Substitutions in a minibinder designed against CyaY

A tryptophan on the β-sheet of CyaY, an iron-sulfur cluster assembly protein from Gammaproteobacteria, marked the site addressed by a helical minibinder of 71 residues. Nothing was measured in the laboratory: all structures and outcomes were computed predictions.

Target sequence: MKDHEYHALVDAFFQYVEDTIDESYPDIDCERAGGILTLVFENKTKVILNKQEPLHQIWVATRENGYHFELQGEQWTDNRFGLEIKALLGKACSDQSGEPVTFP

Starting binder sequence: DKKLTEEELKELKKLFKSIGGEETVEVLSLKHMAKSLKFSLEDMKKKGNVSKETIEKYRKAYDFIMKKLNQ

Computed backbone of the complex, before any changes:
């Protein structure tokens, strides 16, 4: 995978997350700065997604742990725990917001 | 969790900026960051598809964190 392909895929995914939060979860703040997407919850905890271009990965930091997602087929899968990125984000956002959050 | 001085936090953020993820220092504990970086360094060495220059950036961040954890 070339770097420009990596950025296109990740930028599209970050936009999808932002759109989902902005449309459905008004109590969660989305902040984008370059290769970093930050979700801020009412309890002041955060979930941070950041690009790791040299590895072609998405790193996600939650209240509970850090995850390293890499593209396996057509899904972003964490290479430490085997979690799919939308499932991880749904769980972390649900835990930190106190309301059910899903990324269909 | 070890507390960082303002200067140490600035240096850690600078090291993370060189590899990405400088804001993670506000979320993850030093222990979680160390485990994450150690795993990535081992994975990069195993795969052999990352330049030595890039590996050294991750190693500098790891070494900084380990120095703080060992104080």
């Amino acid at each position: 995978m070339k770097d420009h392909e990596y950025h296109a895929l990740v930028d599209a995914f970050f936009q999808y997350v932002e759109d989902t939060i902005d449309e459905s979860y008004p109590d969660i703040d989305c902040e984008r700065a370059g290769g970093i997407l930050t979700l801020v919850f009412e309890n002041k905890t955060k979930v941070i997604l950041n690009k790791q271009e040299p590895l072609h990965q998405i790193w996600v930091a939650t209240r509970e742990n850090g995850y390293h997602f890499e593209l396996q087929g057509e899904q972003w899968t964490d290479n430490r725990f085997g979690l799919e990125i939308k499932a991880l984000l749904g769980k972390a956002c649900s835990d930190q917001s106190g309301e059910p959050v899903t990324f269909p | 969790d070890k507390k960082l001085t303002e200067e140490e936090l600035k240096e850690l953020k600078k090291l993370f900026k060189s590899i990405g993820g400088e804001e993670t220092v506000e979320v993850l504990s030093l222990k979680h960051m160390a485990k994450s970086l150690k795993f990535s360094l081992e994975d990069m060495k195993k795969k052999g598809n990352v330049s030595k220059e890039t590996i050294e950036k991750y190693r500098k961040a790891y070494d900084f964190i380990m120095k703080k954890l060992n104080q």

The binder met the target mainly through its second and third helices. Each step altered the working design, meaning the best design found up to that point, and was compared with it. All substitutions were in the binder.

Step 1. E26K produced looser predicted binding than the working design. Glu26, in binder helix 2, had formed a salt bridge with target Lys46. The variant could not be placed reliably, but reversing the charge probably turned an attraction into a repulsion between two lysines.

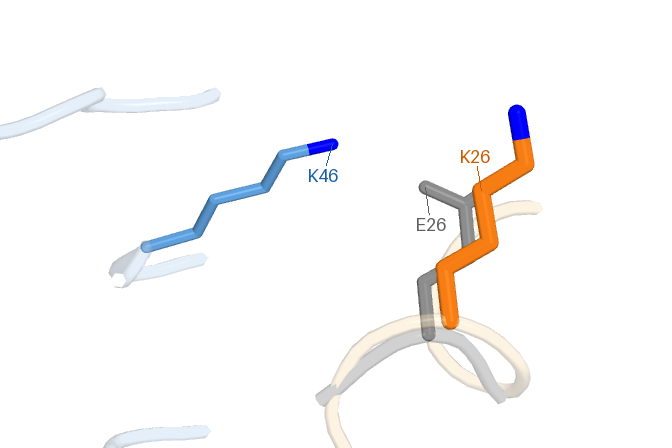
E26K laid onto the earlier design's pose beside target Lys46, with the old side chain in gray, the new one in orange and the target in blue. The close-ups each come from a single predicted structure, whose polar contacts are dashed; a bond that most other predictions lack is treated as absent in the text.

Step 2. For I19D, predicted affinity declined sharply from the working design. Ile19, in binder helix 1, had made a backbone hydrogen bond to target Gln52, and no dependable complex emerged after the change. Aspartate offers the same backbone groups, so the cost may have come from placing a charge where the binder needed a hydrophobic side chain.

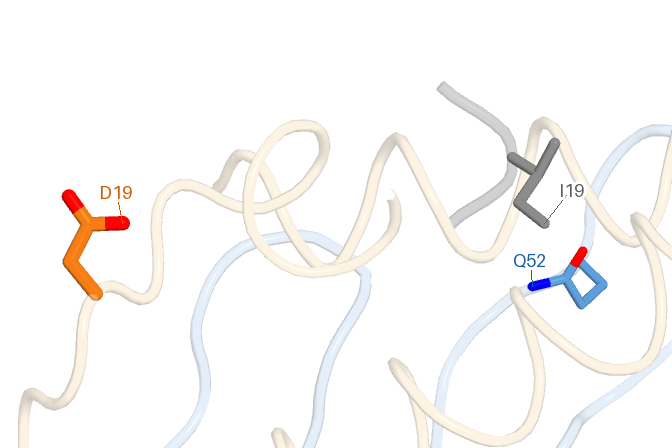
I19D laid onto the earlier design's pose, with target Gln52.

Step 3. The K47L+Y58S variant was expected to bind more weakly than the working design. Binder Lys47, in helix 3, had paired with target Glu70, while binder Tyr58, in helix 4, had hydrogen-bonded to target Gln52 and rested against Leu55 and Trp59. The new pose was uncertain, and losing either the charge or the ring could have been responsible.

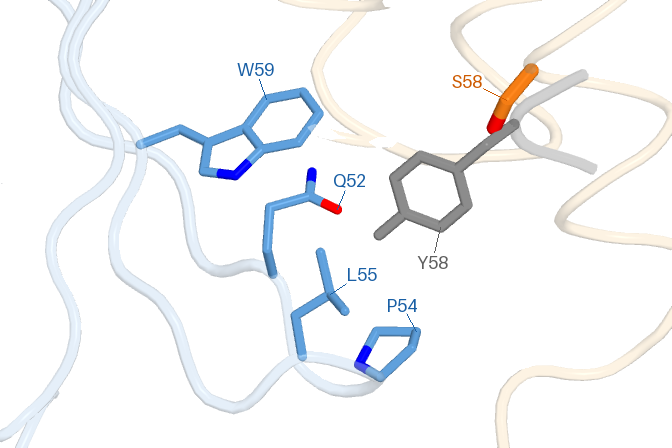
Y58S with target Gln52, Pro54, Leu55 and Trp59.

Step 4. G20T+Y58L was predicted to make the working design a much looser binder. Gly20, in a binder loop, had bonded through its backbone to target Gln52. Branched threonine may have restricted that loop, and leucine lacked the ring and hydroxyl of binder Tyr58. No reliable pose resulted, and the two effects could not be separated.

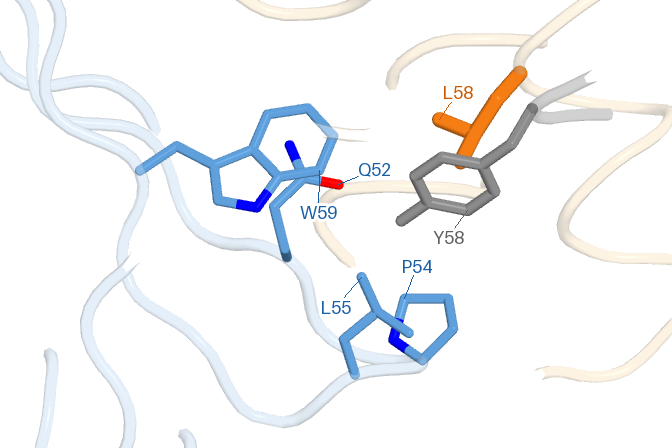
Y58L with target Gln52, Pro54, Leu55 and Trp59.

Step 5. V27P+V50F gave looser modelled binding than the working design. Val27, in binder helix 2, had sat against target Ile48, Ala61 and Thr62, whereas Val50, in a binder loop, only grazed target Pro54 and Leu55. Proline may have distorted the helix, although with the pose unresolved the bulky phenylalanine was also a possible cause.

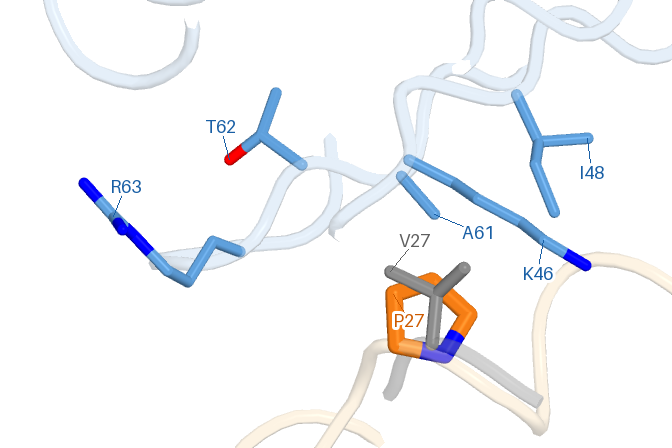
V27P with target Lys46, Ile48, Ala61, Thr62 and Arg63.

Step 6. With V50W, computed affinity fell below that of the working design. Enlarging the binder loop residue that skimmed target Pro54 and Leu55 left the complex poorly defined. Together with the previous step, this suggested that a large aromatic group did not suit this edge of the site.

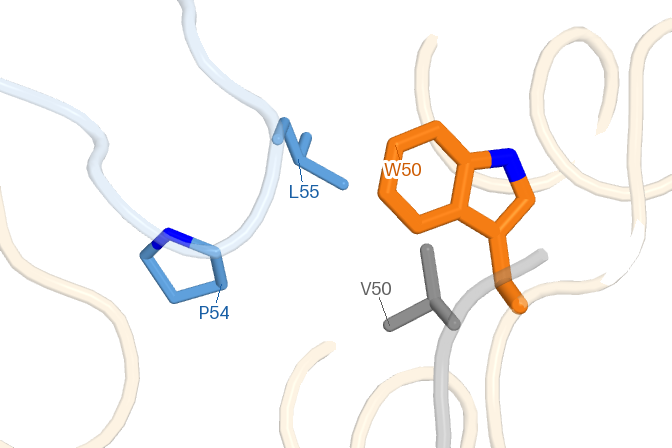
V50W with target Pro54 and Leu55.

Step 7. The V27L variant was expected to hold the target more weakly than the working design did. Leucine kept the hydrophobic character of the valine that had met target Ile48, Ala61 and Thr62, yet it yielded no trustworthy pose. This patch probably selected for shape, favoring a short, branched side chain.

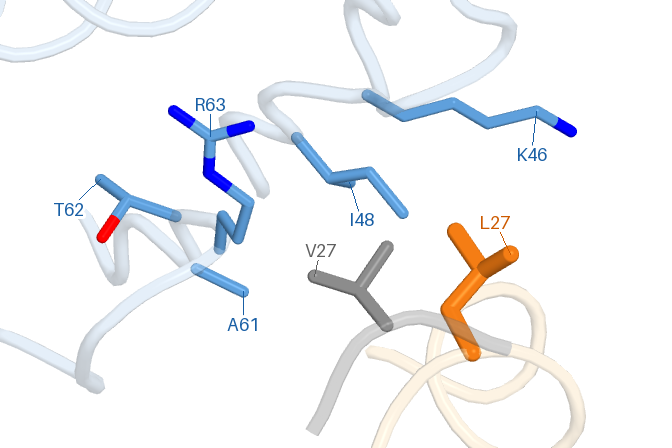
V27L with target Lys46, Ile48, Ala61, Thr62 and Arg63.

Step 8. L28F+S40D made for a far looser binder than the working design in the prediction. Leu28, in a binder loop, had lain against target Ala61, Asn65 and Gly66, and Ser40, in binder helix 3, had hydrogen-bonded to target His68. The variant's placement was uncertain. Crowding by the ring and burial of the new carboxylate were both plausible causes.

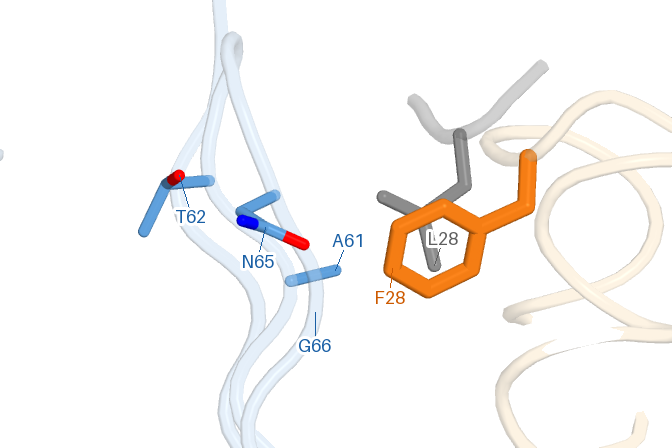
L28F with target Ala61, Thr62, Asn65 and Gly66.

Step 9. G21I produced tighter predicted binding than the working design. Gly21, in binder helix 2, had only brushed target Asn50 and Gln52, whereas isoleucine settled against Asn50 and Trp59. Hydrophobic contact with the tryptophan apparently outweighed the loss of the backbone bond from binder Gly20 to target Gln52. The substitution was carried forward.

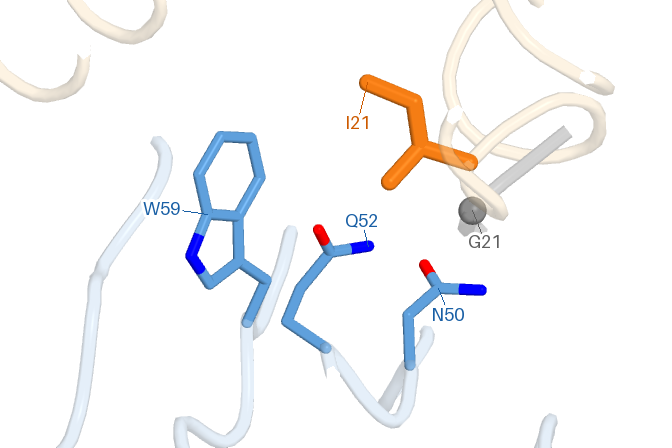
G21I with target Asn50, Gln52 and Trp59.

Step 10. For S36Y, predicted affinity improved over the working design. Ser36, in binder helix 3, had hydrogen-bonded to target His68. Tyrosine spread across target Trp59, Gly66 and His68, with a backbone hydrogen bond to the histidine, and its broad ring probably suited this aromatic surface. Binder Phe39 gained contact with target His68 and a backbone bond to Arg80, which also paired with binder Glu42. Although binder Leu28, Leu37 and Phe39 lost contact with target Asn65, Trp59 and Asn79, respectively, S36Y was retained.

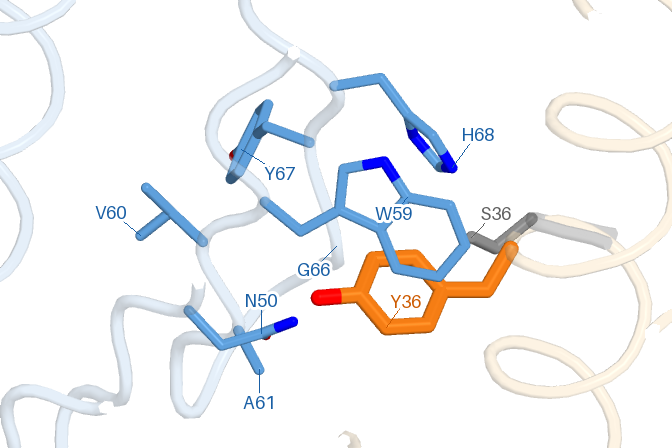
S36Y with target Asn50, Trp59, Val60, Ala61, Gly66, Tyr67 and His68.

Step 11. The G20F variant was expected to bind far more weakly than the working design. The binder's loop glycine had lightly touched target Ile36 and Asn50, but phenylalanine found no stable partner. Neighboring contacts shifted: among other changes, binder Ile19 lost its bond to target Gln52, and binder Thr24 replaced Ile21 against target Trp59. The loop probably depended on the small size or flexibility of glycine.

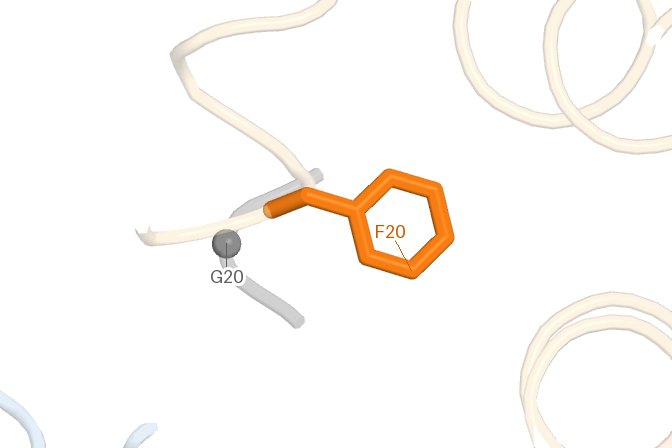
G20F, with no target residue near enough to be drawn.

Step 12. H32T was predicted to turn the working design into a much looser binder. His32, in binder helix 3, had scarcely reached target Glu64 and Asn65, and threonine made closer contact with Asn65. Binder Ser40 regained a hydrogen bond to target His68, while binder Tyr58 lost its packing against target Gln52. These modest changes did not explain so large a decline.

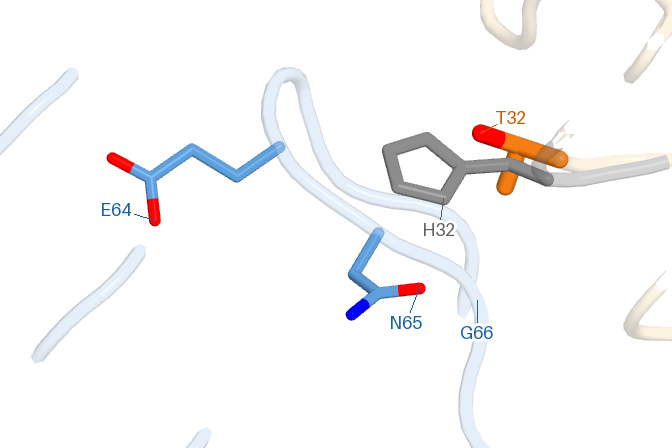
H32T with target Glu64, Asn65 and Gly66.

Step 13. K47R gave looser computed binding than the working design. By this stage Lys47, in binder helix 3, rested on target Leu55. Arginine kept that contact and added both a hydrogen bond to the leucine's backbone and a salt bridge with target Glu70. The contacts therefore offered no explanation for the loss.

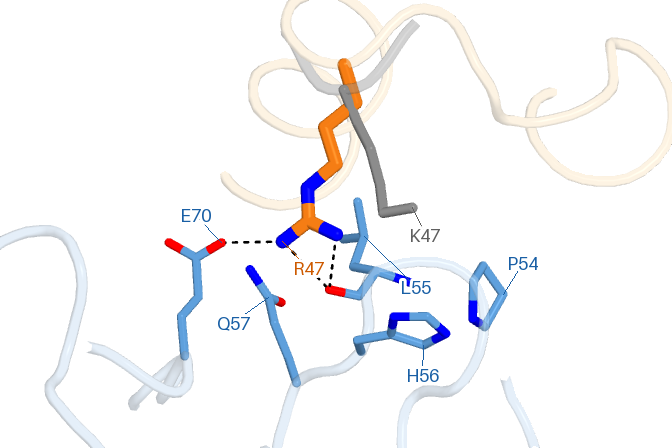
K47R with target Pro54, Leu55, His56, Gln57 and Glu70.

Step 14. With S40Q, modelled affinity dropped steeply from the working design. Binder Ser40 had sat against target Trp59, and glutamine kept this contact while hydrogen-bonding to Gln57 and His68. Despite further gains elsewhere, binder Tyr36 lost its backbone bond to target His68, and binder Phe39 and Glu42 lost their polar links to target Arg80. The longer side chain may have displaced helix 3.

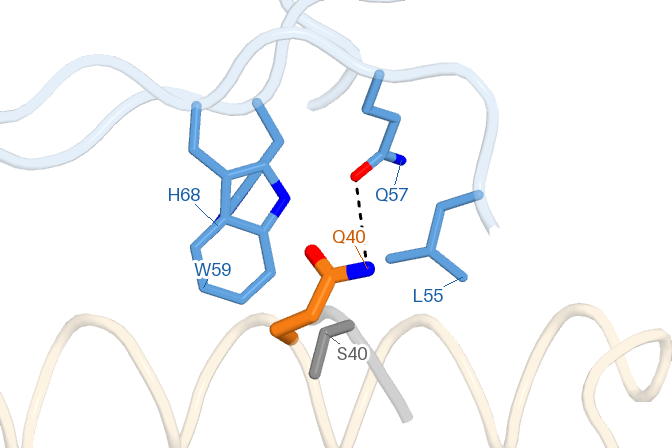
S40Q with target Leu55, Gln57, Trp59 and His68.

Step 15. The S40M variant was expected to bind much more weakly than the working design. Replacing the serine beside target Trp59 left no well-defined complex. Because polar glutamine and nonpolar methionine both fared badly, as had the pair containing aspartate, size seemed to matter more than polarity here.

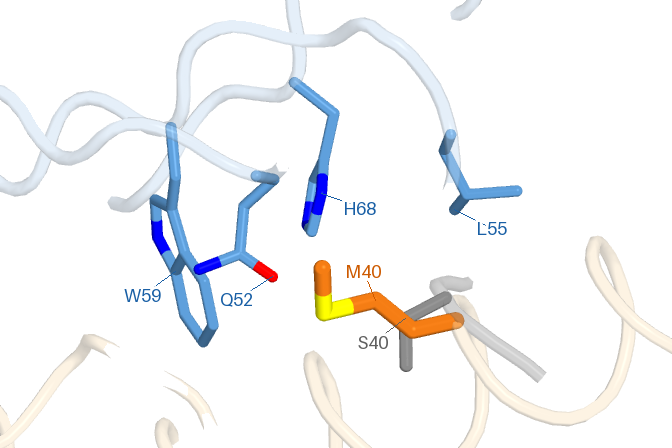
S40M with target Gln52, Leu55, Trp59 and His68.

Step 16. F39D+Y58H was predicted to make the working design a tighter binder. In binder helix 3, Asp39 gave up the phenylalanine's contact with target His68, kept the packing and backbone bond to Arg80, and added a salt bridge with that arginine. In binder helix 4, His58 kept a ring against target Trp59 but lost the tyrosine's contacts with Gln52. The charge pair was a plausible contributor, but neither substitution was tested alone. Both were carried forward.

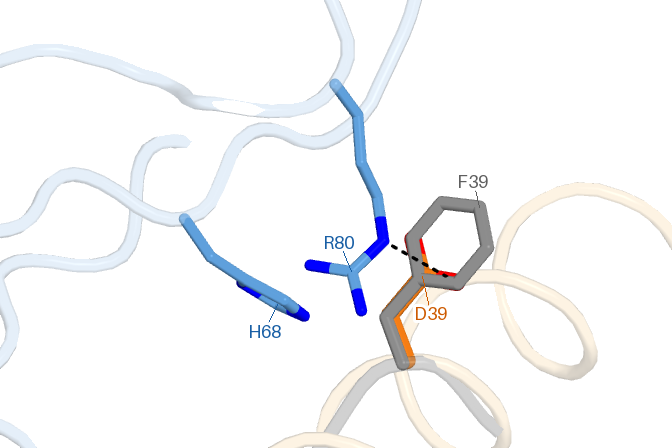
F39D with target His68 and Arg80.

Step 17. E26Q produced predicted binding about equivalent to that of the working design. In binder helix 2, glutamine still lay against target Lys46, with a hydrogen bond replacing the salt bridge. Taken with E26K, this suggested that the target lysine accepted a neutral polar partner but not a positive one. The substitution was not adopted.

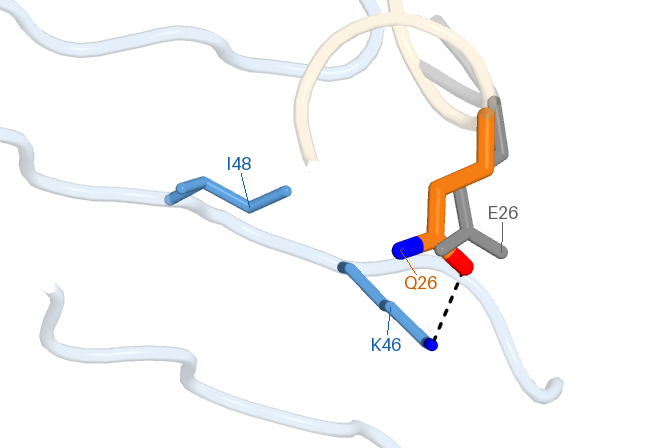
E26Q with target Lys46 and Ile48.

Step 18. For H32L+D43T, computed affinity fell far below the working design. Binder Leu32, like the earlier threonine, leaned on target Asn65. Asp43, in binder helix 3, had hydrogen-bonded to target Gln57 and paired with Arg80, despite lying near the like-charged Glu70; threonine kept only a contact with target Leu55. Binder Gly20 also lost a backbone bond to target Asn50, and binder Thr24 left target Ile48 and Ala61. The missing polar links may have mattered, but replacing binder His32 alone had already been costly.

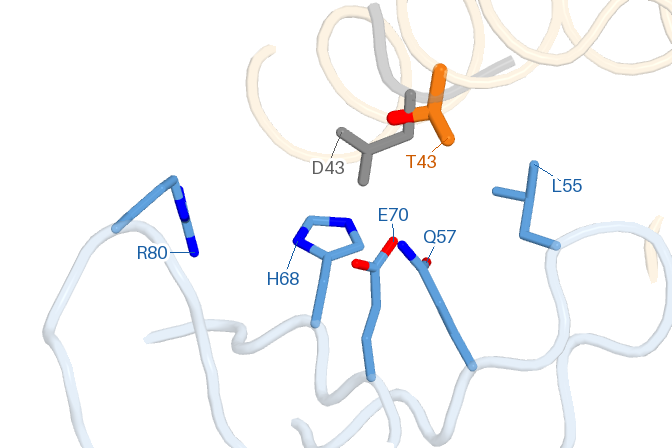
D43T with target Leu55, Gln57, His68, Glu70 and Arg80.

The best design overall carried G21I+S36Y+F39D+Y58H. It had a confidently modelled interface and was predicted to bind far better than the starting design.

Final binder sequence: DKKLTEEELKELKKLFKSIGIEETVEVLSLKHMAKYLKDSLEDMKKKGNVSKETIEKHRKAYDFIMKKLNQ

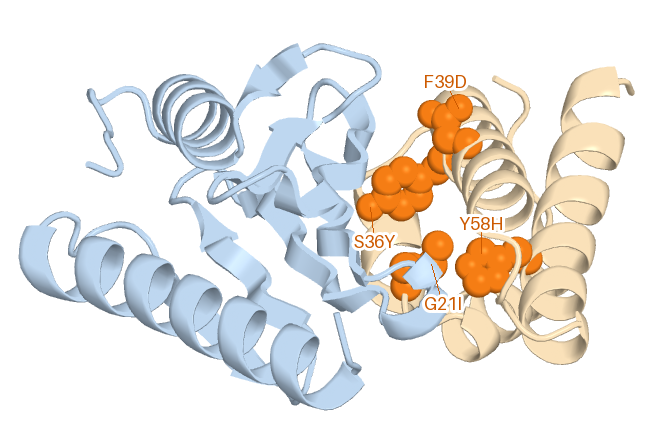
The whole final complex, with the target in pale blue, the binder in pale orange and the side chains that differ from the start as orange spheres.

The predictions favored a binder that surrounded target Trp59, with hydrophobic isoleucine at position 21, aromatic tyrosine at 36, small serine at 40 and probably a ring at 58. Target Ile48, Ala61 and Thr62 were best matched by compact valine at binder position 27. Target Arg80 was met by acidic side chains at binder positions 39, 42 and 43, although their separate contributions were not established. Target Lys46 accepted either glutamate or glutamine at binder position 26.

Within the binder, the predictions also favored keeping Ile19 and Gly20, whose backbones bonded to the target's sheet, and keeping His32 and Lys47, for reasons the contacts left unclear. They disfavored a positive charge at 26, leucine at 27, longer side chains at 40 and large aromatic groups at 20 or 50. Added bulk was favored at 21 and 36, where it newly reached the target's tryptophan, but extra contacts alone did not ensure tighter predicted binding.